Side-chain replacements in a minibinder for iron superoxide dismutase

The target is superoxide dismutase [Fe] from Escherichia coli.

Target sequence: SFELPALPYAKDALAPHISAETIEYHYGKHHQTYVTNLNNLIKGTAFEGKSLEEIIRSSEGGVFNNAAQVWNHTFYWNCLAPNAGGEPTGKVAEAIAASFGSFADFKAQFTDAAIKNFGSGWTWLVKNSDGKLAIVSTSNAGTPLTTDATPLLTVDVWEHAYYIDYRNARPGYLEHFWALVNWEFVAKNLAA

Starting binder sequence: NEELDKLEIKIIFAFLDKQEAIYQKALASGNGKLTEIVSKVLNKAVEEFGIKLHAEVEALKKQ

Computed backbone of the complex, before any changes:
């Protein structure tokens, strides 16, 4: 069975951008619930014993939804770090410039896509199979793992991600998101 | 004030939790078209509820 992975930092480490209270609910309740639901749904099925990514790529319905949300949230926590943010350097900066013109252009486009992603979902920076970077928005539990693209960065735009700190102001949440982006993790994903 | 903020958070999370439970029931039905319809209805309901709830809480703070 799957377990809730350890948070990469203390629950108050992302304050004041994302509060400890948000982490308590988002990680401690919502992420945990997806893990619990997934384990219950796969018990006694052919999915038992498969990796999370295998389940995501071969399942549908409730199994897919819960498996993808487990994966998406784990990825999201690694996309954030205390004492992070700023601008990317090295290969990440080069790839962003090549695909979007500049970091500033990328940041504006990613922010706009996340704000305009209607309802609950995720917005992603991905590397396509041709090597070009792209911004993709998904609804609900959608994930680029069901495609040939490689996820590099994501932002969670489900209301539970930001309502405690920002109420209905998703733009405010996105402004603060940039202070937390773990560019080292993005670089790792790009190099993989 | 602090008490009104705490109440707002309790109310919104109770609503969000219920909306997700409804979505999970739609997924369990195995009907993809129904699930898509439910998702769109729920996403709109969450947006509208959040906007109205916050507006009412802010109005109470000014009384």
């Amino acid at each position: 069975s799957f377990e809730l992975p350890a948070l990469p930092y203390a629950k108050d480490a992302l304050a004041p951008h994302i509060s400890a209270e948000t982490i308590e609910y988002h990680y401690g309740k919502h992420h945990q619930t997806y893990v619990t639901n997934l384990n219950n749904l796969i018990k006694g099925t052919a999915f038992e014993g498969k990796s999370l990514e295998e389940i995501i790529r071969s399942s549908e319905g409730g199994v897919f939804n819960n498996a993808a949300q487990v994966w998406n949230h784990t990825f999201y926590w690694n996309c954030l770090a205390p004492n992070a943010g700023g601008e990317p350097t090295g290969k990440v900066a080069e790839a962003i410039a090549a695909s979007f013109g500049s970091f500033a252009d990328f940041k504006a486009q990613f922010t706009d896509a996340a704000i305009k992603n209607f309802g609950s979902g995720w917005t992603w920076l991905v590397k396509n199979s041709d090597g070009k970077l792209a911004i993709v928005s998904t609804s609900n539990a959608g994930t680029p793992l069901t495609t040939d693209a490689t996820p590099l960065l994501t932002v969670d735009v489900w209301e539970h991600a930001y309502y405690i700190d920002y109420r209905n102001a998703r733009p405010g949440y996105l402004e603060h998101f940039w202070a937390l982006v773990n560019w080292e993790f993005v670089a790792k994903n790009l190099a993989a | 004030n602090e008490e009104l903020d705490k109440l707002e958070i309790k109310i919104i999370f109770a609503f969000l939790d219920k909306q997700e439970a409804i979505y999970q029931k739609a997924l369990a039905s195995g009907n993809g078209k129904l699930t898509e319809i439910v998702s769109k209805v729920l996403n709109k309901a969450v947006e509208e509820f959040g906007i109205k709830l916050h507006a009412e809480v802010e109005a109470l703070k000014k009384q």

All structures and binding effects described here are computed, so experiments might show something different.

Step 1, E20Y, is strongly disfavored by the calculation. In the starting design, Glu20 on the binder's first helix hydrogen bonds to target Tyr34 and lies against that ring and Trp158. With tyrosine there, the binder has no reliable placement, suggesting that the site suits a flexible carboxylate better than a bulky ring. The starting design remains the running best.

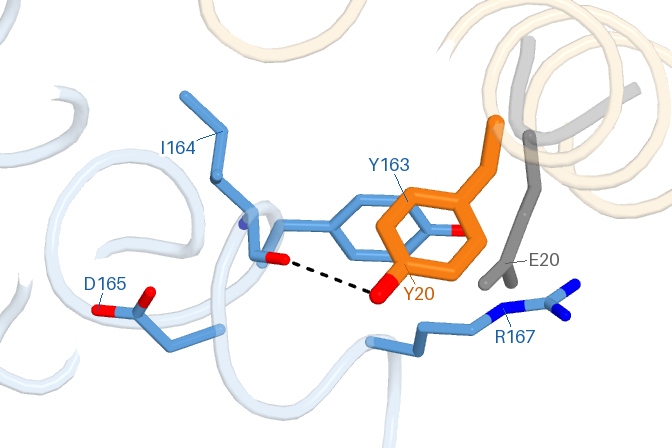
E20Y near target Tyr163, Ile164 and Arg167, with the old binder overlaid on the new pose, the old side chain gray, the new one orange and target residues blue. Only one of the repeated predictions is pictured each time, with dashes for its possible hydrogen bonds; the description keeps to bonds found in a majority of the models.

Step 2 makes V46K in the second helix, and computed binding goes up slightly. Valine rests against target Glu159, whereas lysine hydrogen bonds to target Ser120. Its reach and positive charge may suit this polar, acidic spot. Elsewhere, binder Lys44 meets target Phe118, while binder Gln24 loses its hydrogen bonds to the target. V46K is carried forward.

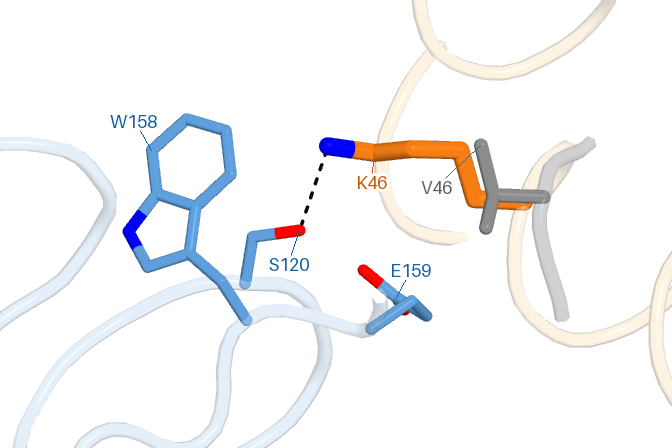
V46K beside target Ser120, Trp158 and Glu159.

Step 3, F13M+K46I, is predicted to be beneficial. In the first helix, Met13 keeps phenylalanine's contacts with target Tyr25 and Ile164 but gives up His160. Ile46 trades the bond to target Ser120 for packing against Glu159. Flexible methionine may fit its site more easily than a rigid ring, although this step cannot divide the credit. Both replacements enter the running best.

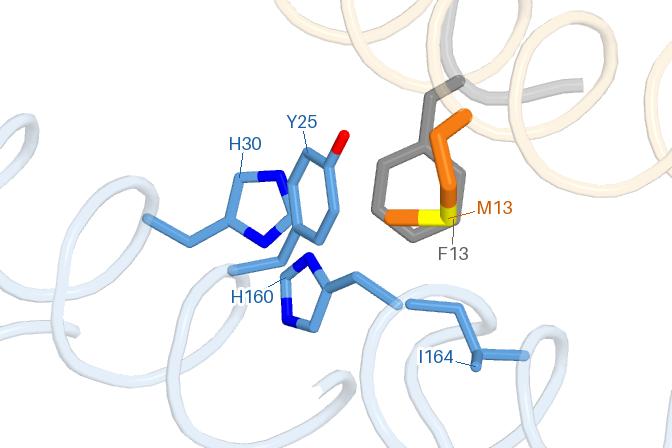
F13M among target Tyr25, His30, His160 and Ile164.

In step 4, L16I is predicted to be neutral. This first-helix side chain still touches target Glu159 and now also reaches Tyr163, while binder Glu20 switches its hydrogen bond from target Tyr34 to His160. Either aliphatic shape appears to fit, and Leu16 stays.

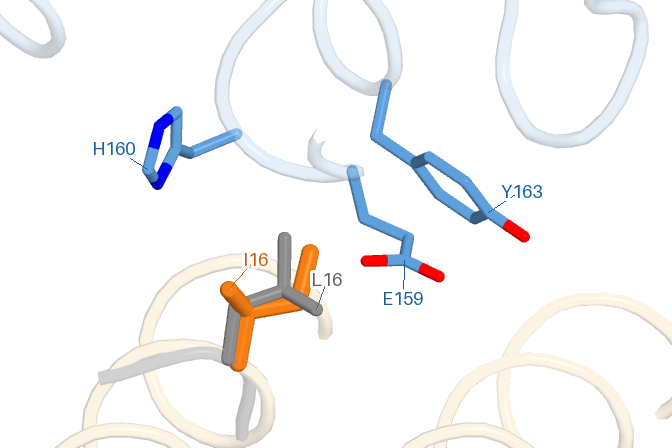
L16I with target Glu159, His160 and Tyr163.

Step 5 introduces N43W+H54E in the second helix and leaves computed binding about the same. Trp43, like asparagine, lies against target Phe118 and Gly119, but hydrogen bonds to Asn140 instead of the Ser120 backbone. Glu54 gains a salt bridge to target Arg167 as binder Asp5 loses its own. These exchanges may cancel, and neither replacement is kept.

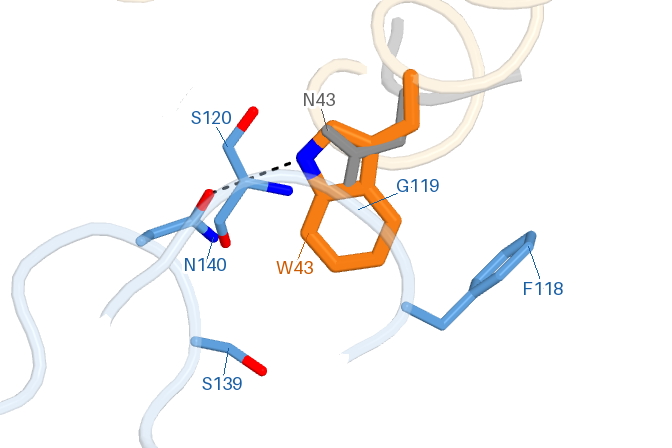
N43W beside target Phe118, Gly119, Ser120 and Asn140.

For step 6, M13F, the predicted effect is strongly negative. Both side chains touch target Tyr25 and Ile164, so their own contacts do not explain the difference. Farther along the helix, binder Leu16, Asp17 and Tyr23 lose interactions with target Glu159, His30 and Asn140, respectively, perhaps because the ring shifts how the helix sits. This single reversal shows that methionine is preferred when Ile46 is present, and Met13 is retained.

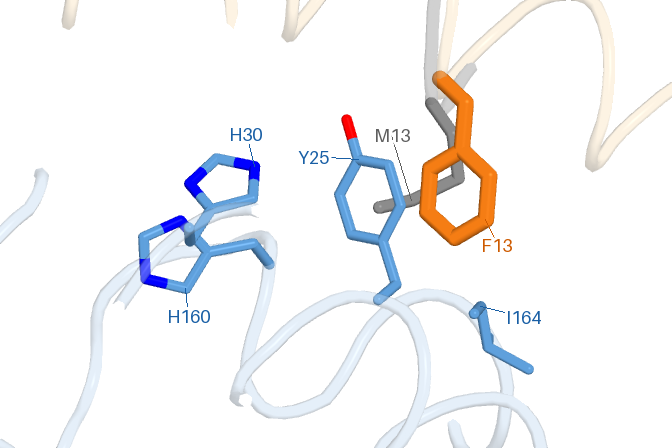
M13F among target Tyr25, His30, His160 and Ile164.

Step 7, Y23N+L27V, is predicted to destabilize the complex greatly. Tyr23, late in the first helix, both presses against target Asn140 and hydrogen bonds to it, whereas the shorter asparagine only grazes Trp158. Val27 keeps leucine's contacts with target Gly61 and Asn65 but misses Gly62. Lost reach at either position could be responsible, and the pair is discarded.

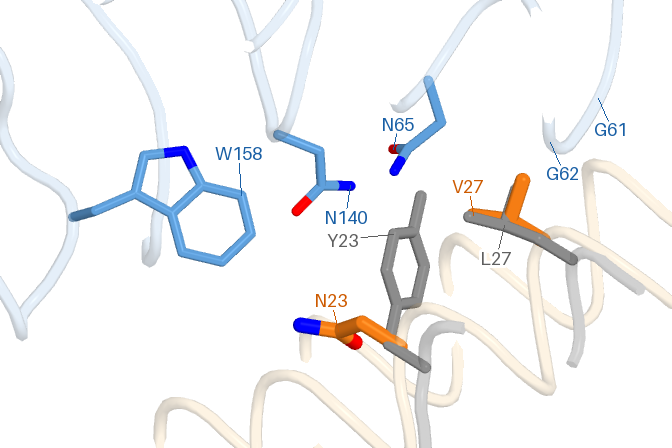
Y23N+L27V with target Gly61, Gly62, Asn65, Asn140 and Trp158.

With K10E+L27V in step 8, computed binding hardly changes. Position 10 in the first helix has no lasting target contact as lysine or glutamate, and Val27 again misses target Gly62. Since valine is tolerated here, Y23N is the likelier cause of the drop in step 7. The running best is unchanged.

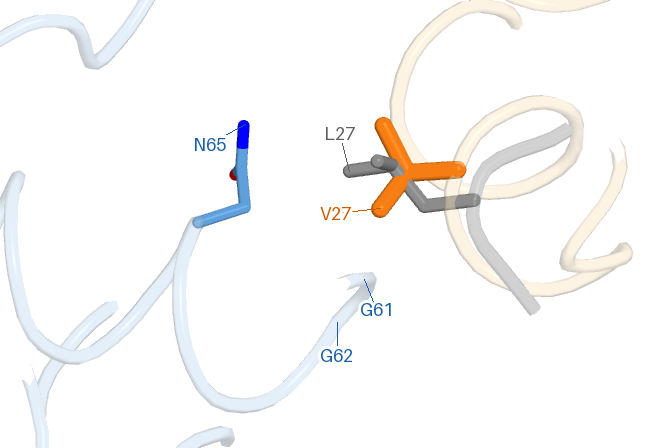
L27V next to target Gly61, Gly62 and Asn65.

Step 9 makes E20T+H54D, and computed binding goes down sharply. Beforehand, binder Glu20 engages target Tyr34 and Trp158, and binder His54 leans on target Arg167. Afterward, the binder's position is too uncertain to assign contacts. Step 1 casts suspicion on the loss of Glu20, as does the tolerance of an acid at position 54 in step 5, but neither replacement is isolated. Both are dropped.

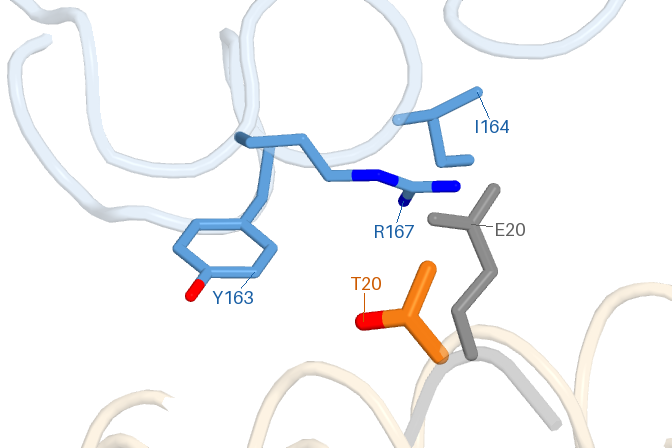
E20T near target Tyr163, Ile164 and Arg167, with the old binder overlaid on the new pose.

Step 10, E47P, is neither favored nor disfavored by the calculation. Glu47 in the second helix only brushes target Phe118, and proline makes similarly faint contact with Glu159. Proline often disrupts helices because it lacks a backbone amide hydrogen, yet no net cost appears here. Glu47 stays.

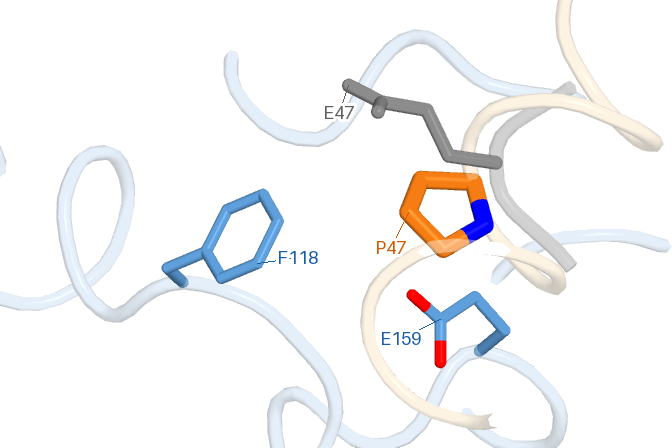
E47P near target Phe118 and Glu159.

In step 11, I46Y is predicted to be highly deleterious. Ile46 sits against target Glu159, but the tyrosine variant finds no dependable binding arrangement. Valine, lysine and isoleucine are all accommodated at this position, so the broad, rigid ring is a likelier obstacle than polarity. The running best keeps Ile46.

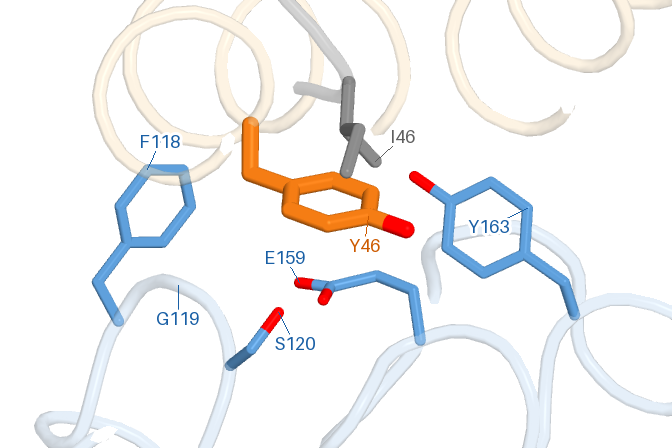
I46Y with target Phe118, Ser120, Glu159 and Tyr163.

Step 12 makes E47K, and the predicted effect is negligible. Lysine settles against target Phe118, which glutamate only skims, but binder Asn43 loses contact with that ring. Tolerance of both charge reversal and proline suggests that position 47 contributes little. The replacement is not kept.

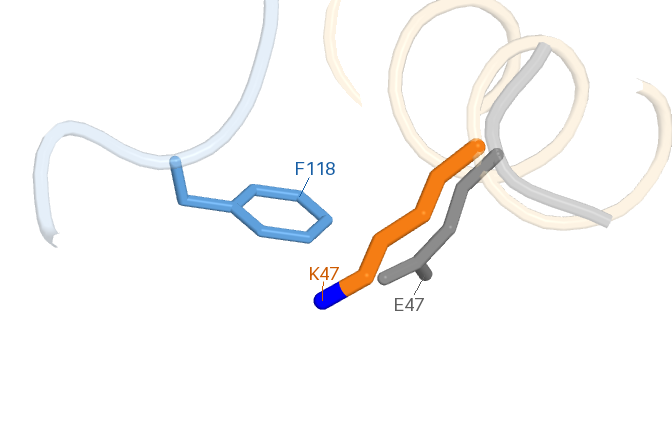
E47K beside target Phe118.

Step 13, Q19R+S29T in the first helix, is predicted to stabilize the complex slightly. Gln19 has no persistent partner on the target, whereas Arg19 hydrogen bonds to Ser120 and lies against Trp158, as suits a long side chain with a flat, hydrogen-donating tip. Position 29 makes no steady contact as serine or threonine. Arginine is thus the more plausible contributor, though it is not tested alone. Both replacements are carried forward.

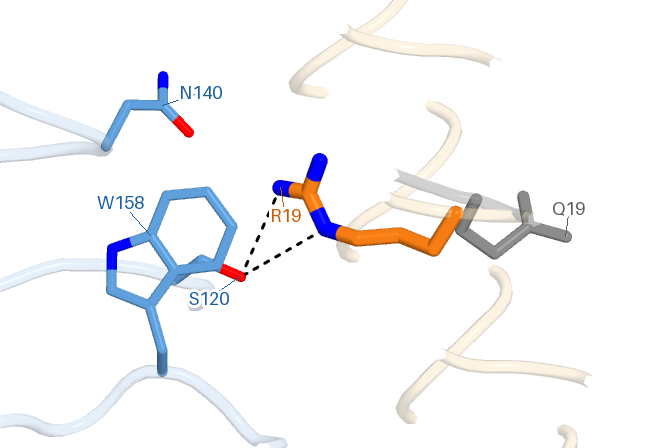
Q19R with target Ser120, Asn140 and Trp158.

Step 14, V38L+E47P in the second helix, is predicted to be neutral. Neither valine nor leucine at position 38 engages the target consistently. Pro47 exchanges a glancing contact with target Phe118 for one with Glu159 and still brushes Tyr163. Both positions seem peripheral, and the running best stands.

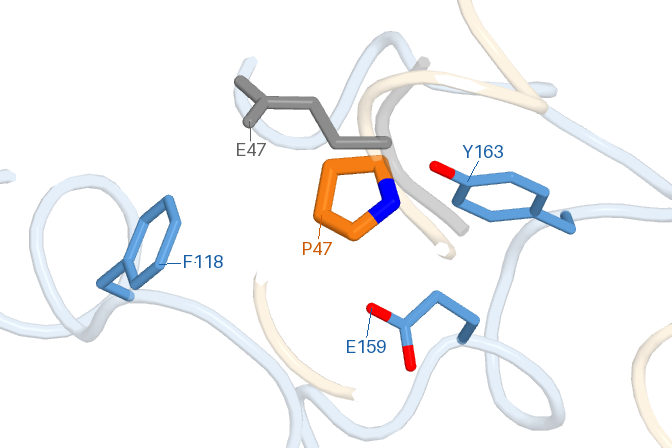
E47P near target Phe118, Glu159 and Tyr163.

The best design overall comes from step 13 and carries F13M+Q19R+S29T+V46I relative to the start. Its predicted binding is far better than that of the starting design, and its interface is modelled with confidence.

Final binder sequence: NEELDKLEIKIIMAFLDKREAIYQKALATGNGKLTEIVSKVLNKAIEEFGIKLHAEVEALKKQ

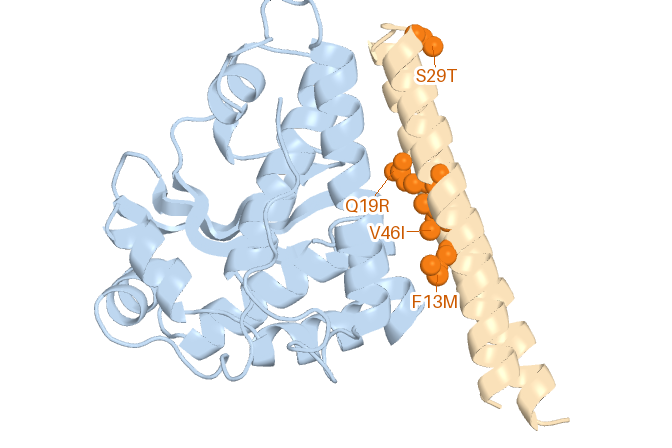
The whole final complex, with the target pale blue, the binder pale orange and the side chains that differ from the start as orange spheres.

The predictions favor a binder whose first helix carries most of the interface. The clearest preferences are flexible Met13 against target Tyr25 and Ile164, acidic Glu20 at target Tyr34 and Trp158, and probably aromatic Tyr23 against target Asn140. Arg19 may add a little at target Ser120 and Trp158, while binder positions 16 and 27 accept modest aliphatic changes. Binder Asp5 and Glu8 pair with target Arg167, and binder Asp17 with target Lys29, although no step replaces these acids.

On the second helix, the favored design places a nonaromatic side chain, Ile46, against target Glu159, and there appears to be more freedom at binder positions 38, 43, 47 and 54. The calculations argue against aromatic rings at binder positions 13, 20 and 46, and probably against shortening Glu20 or Tyr23.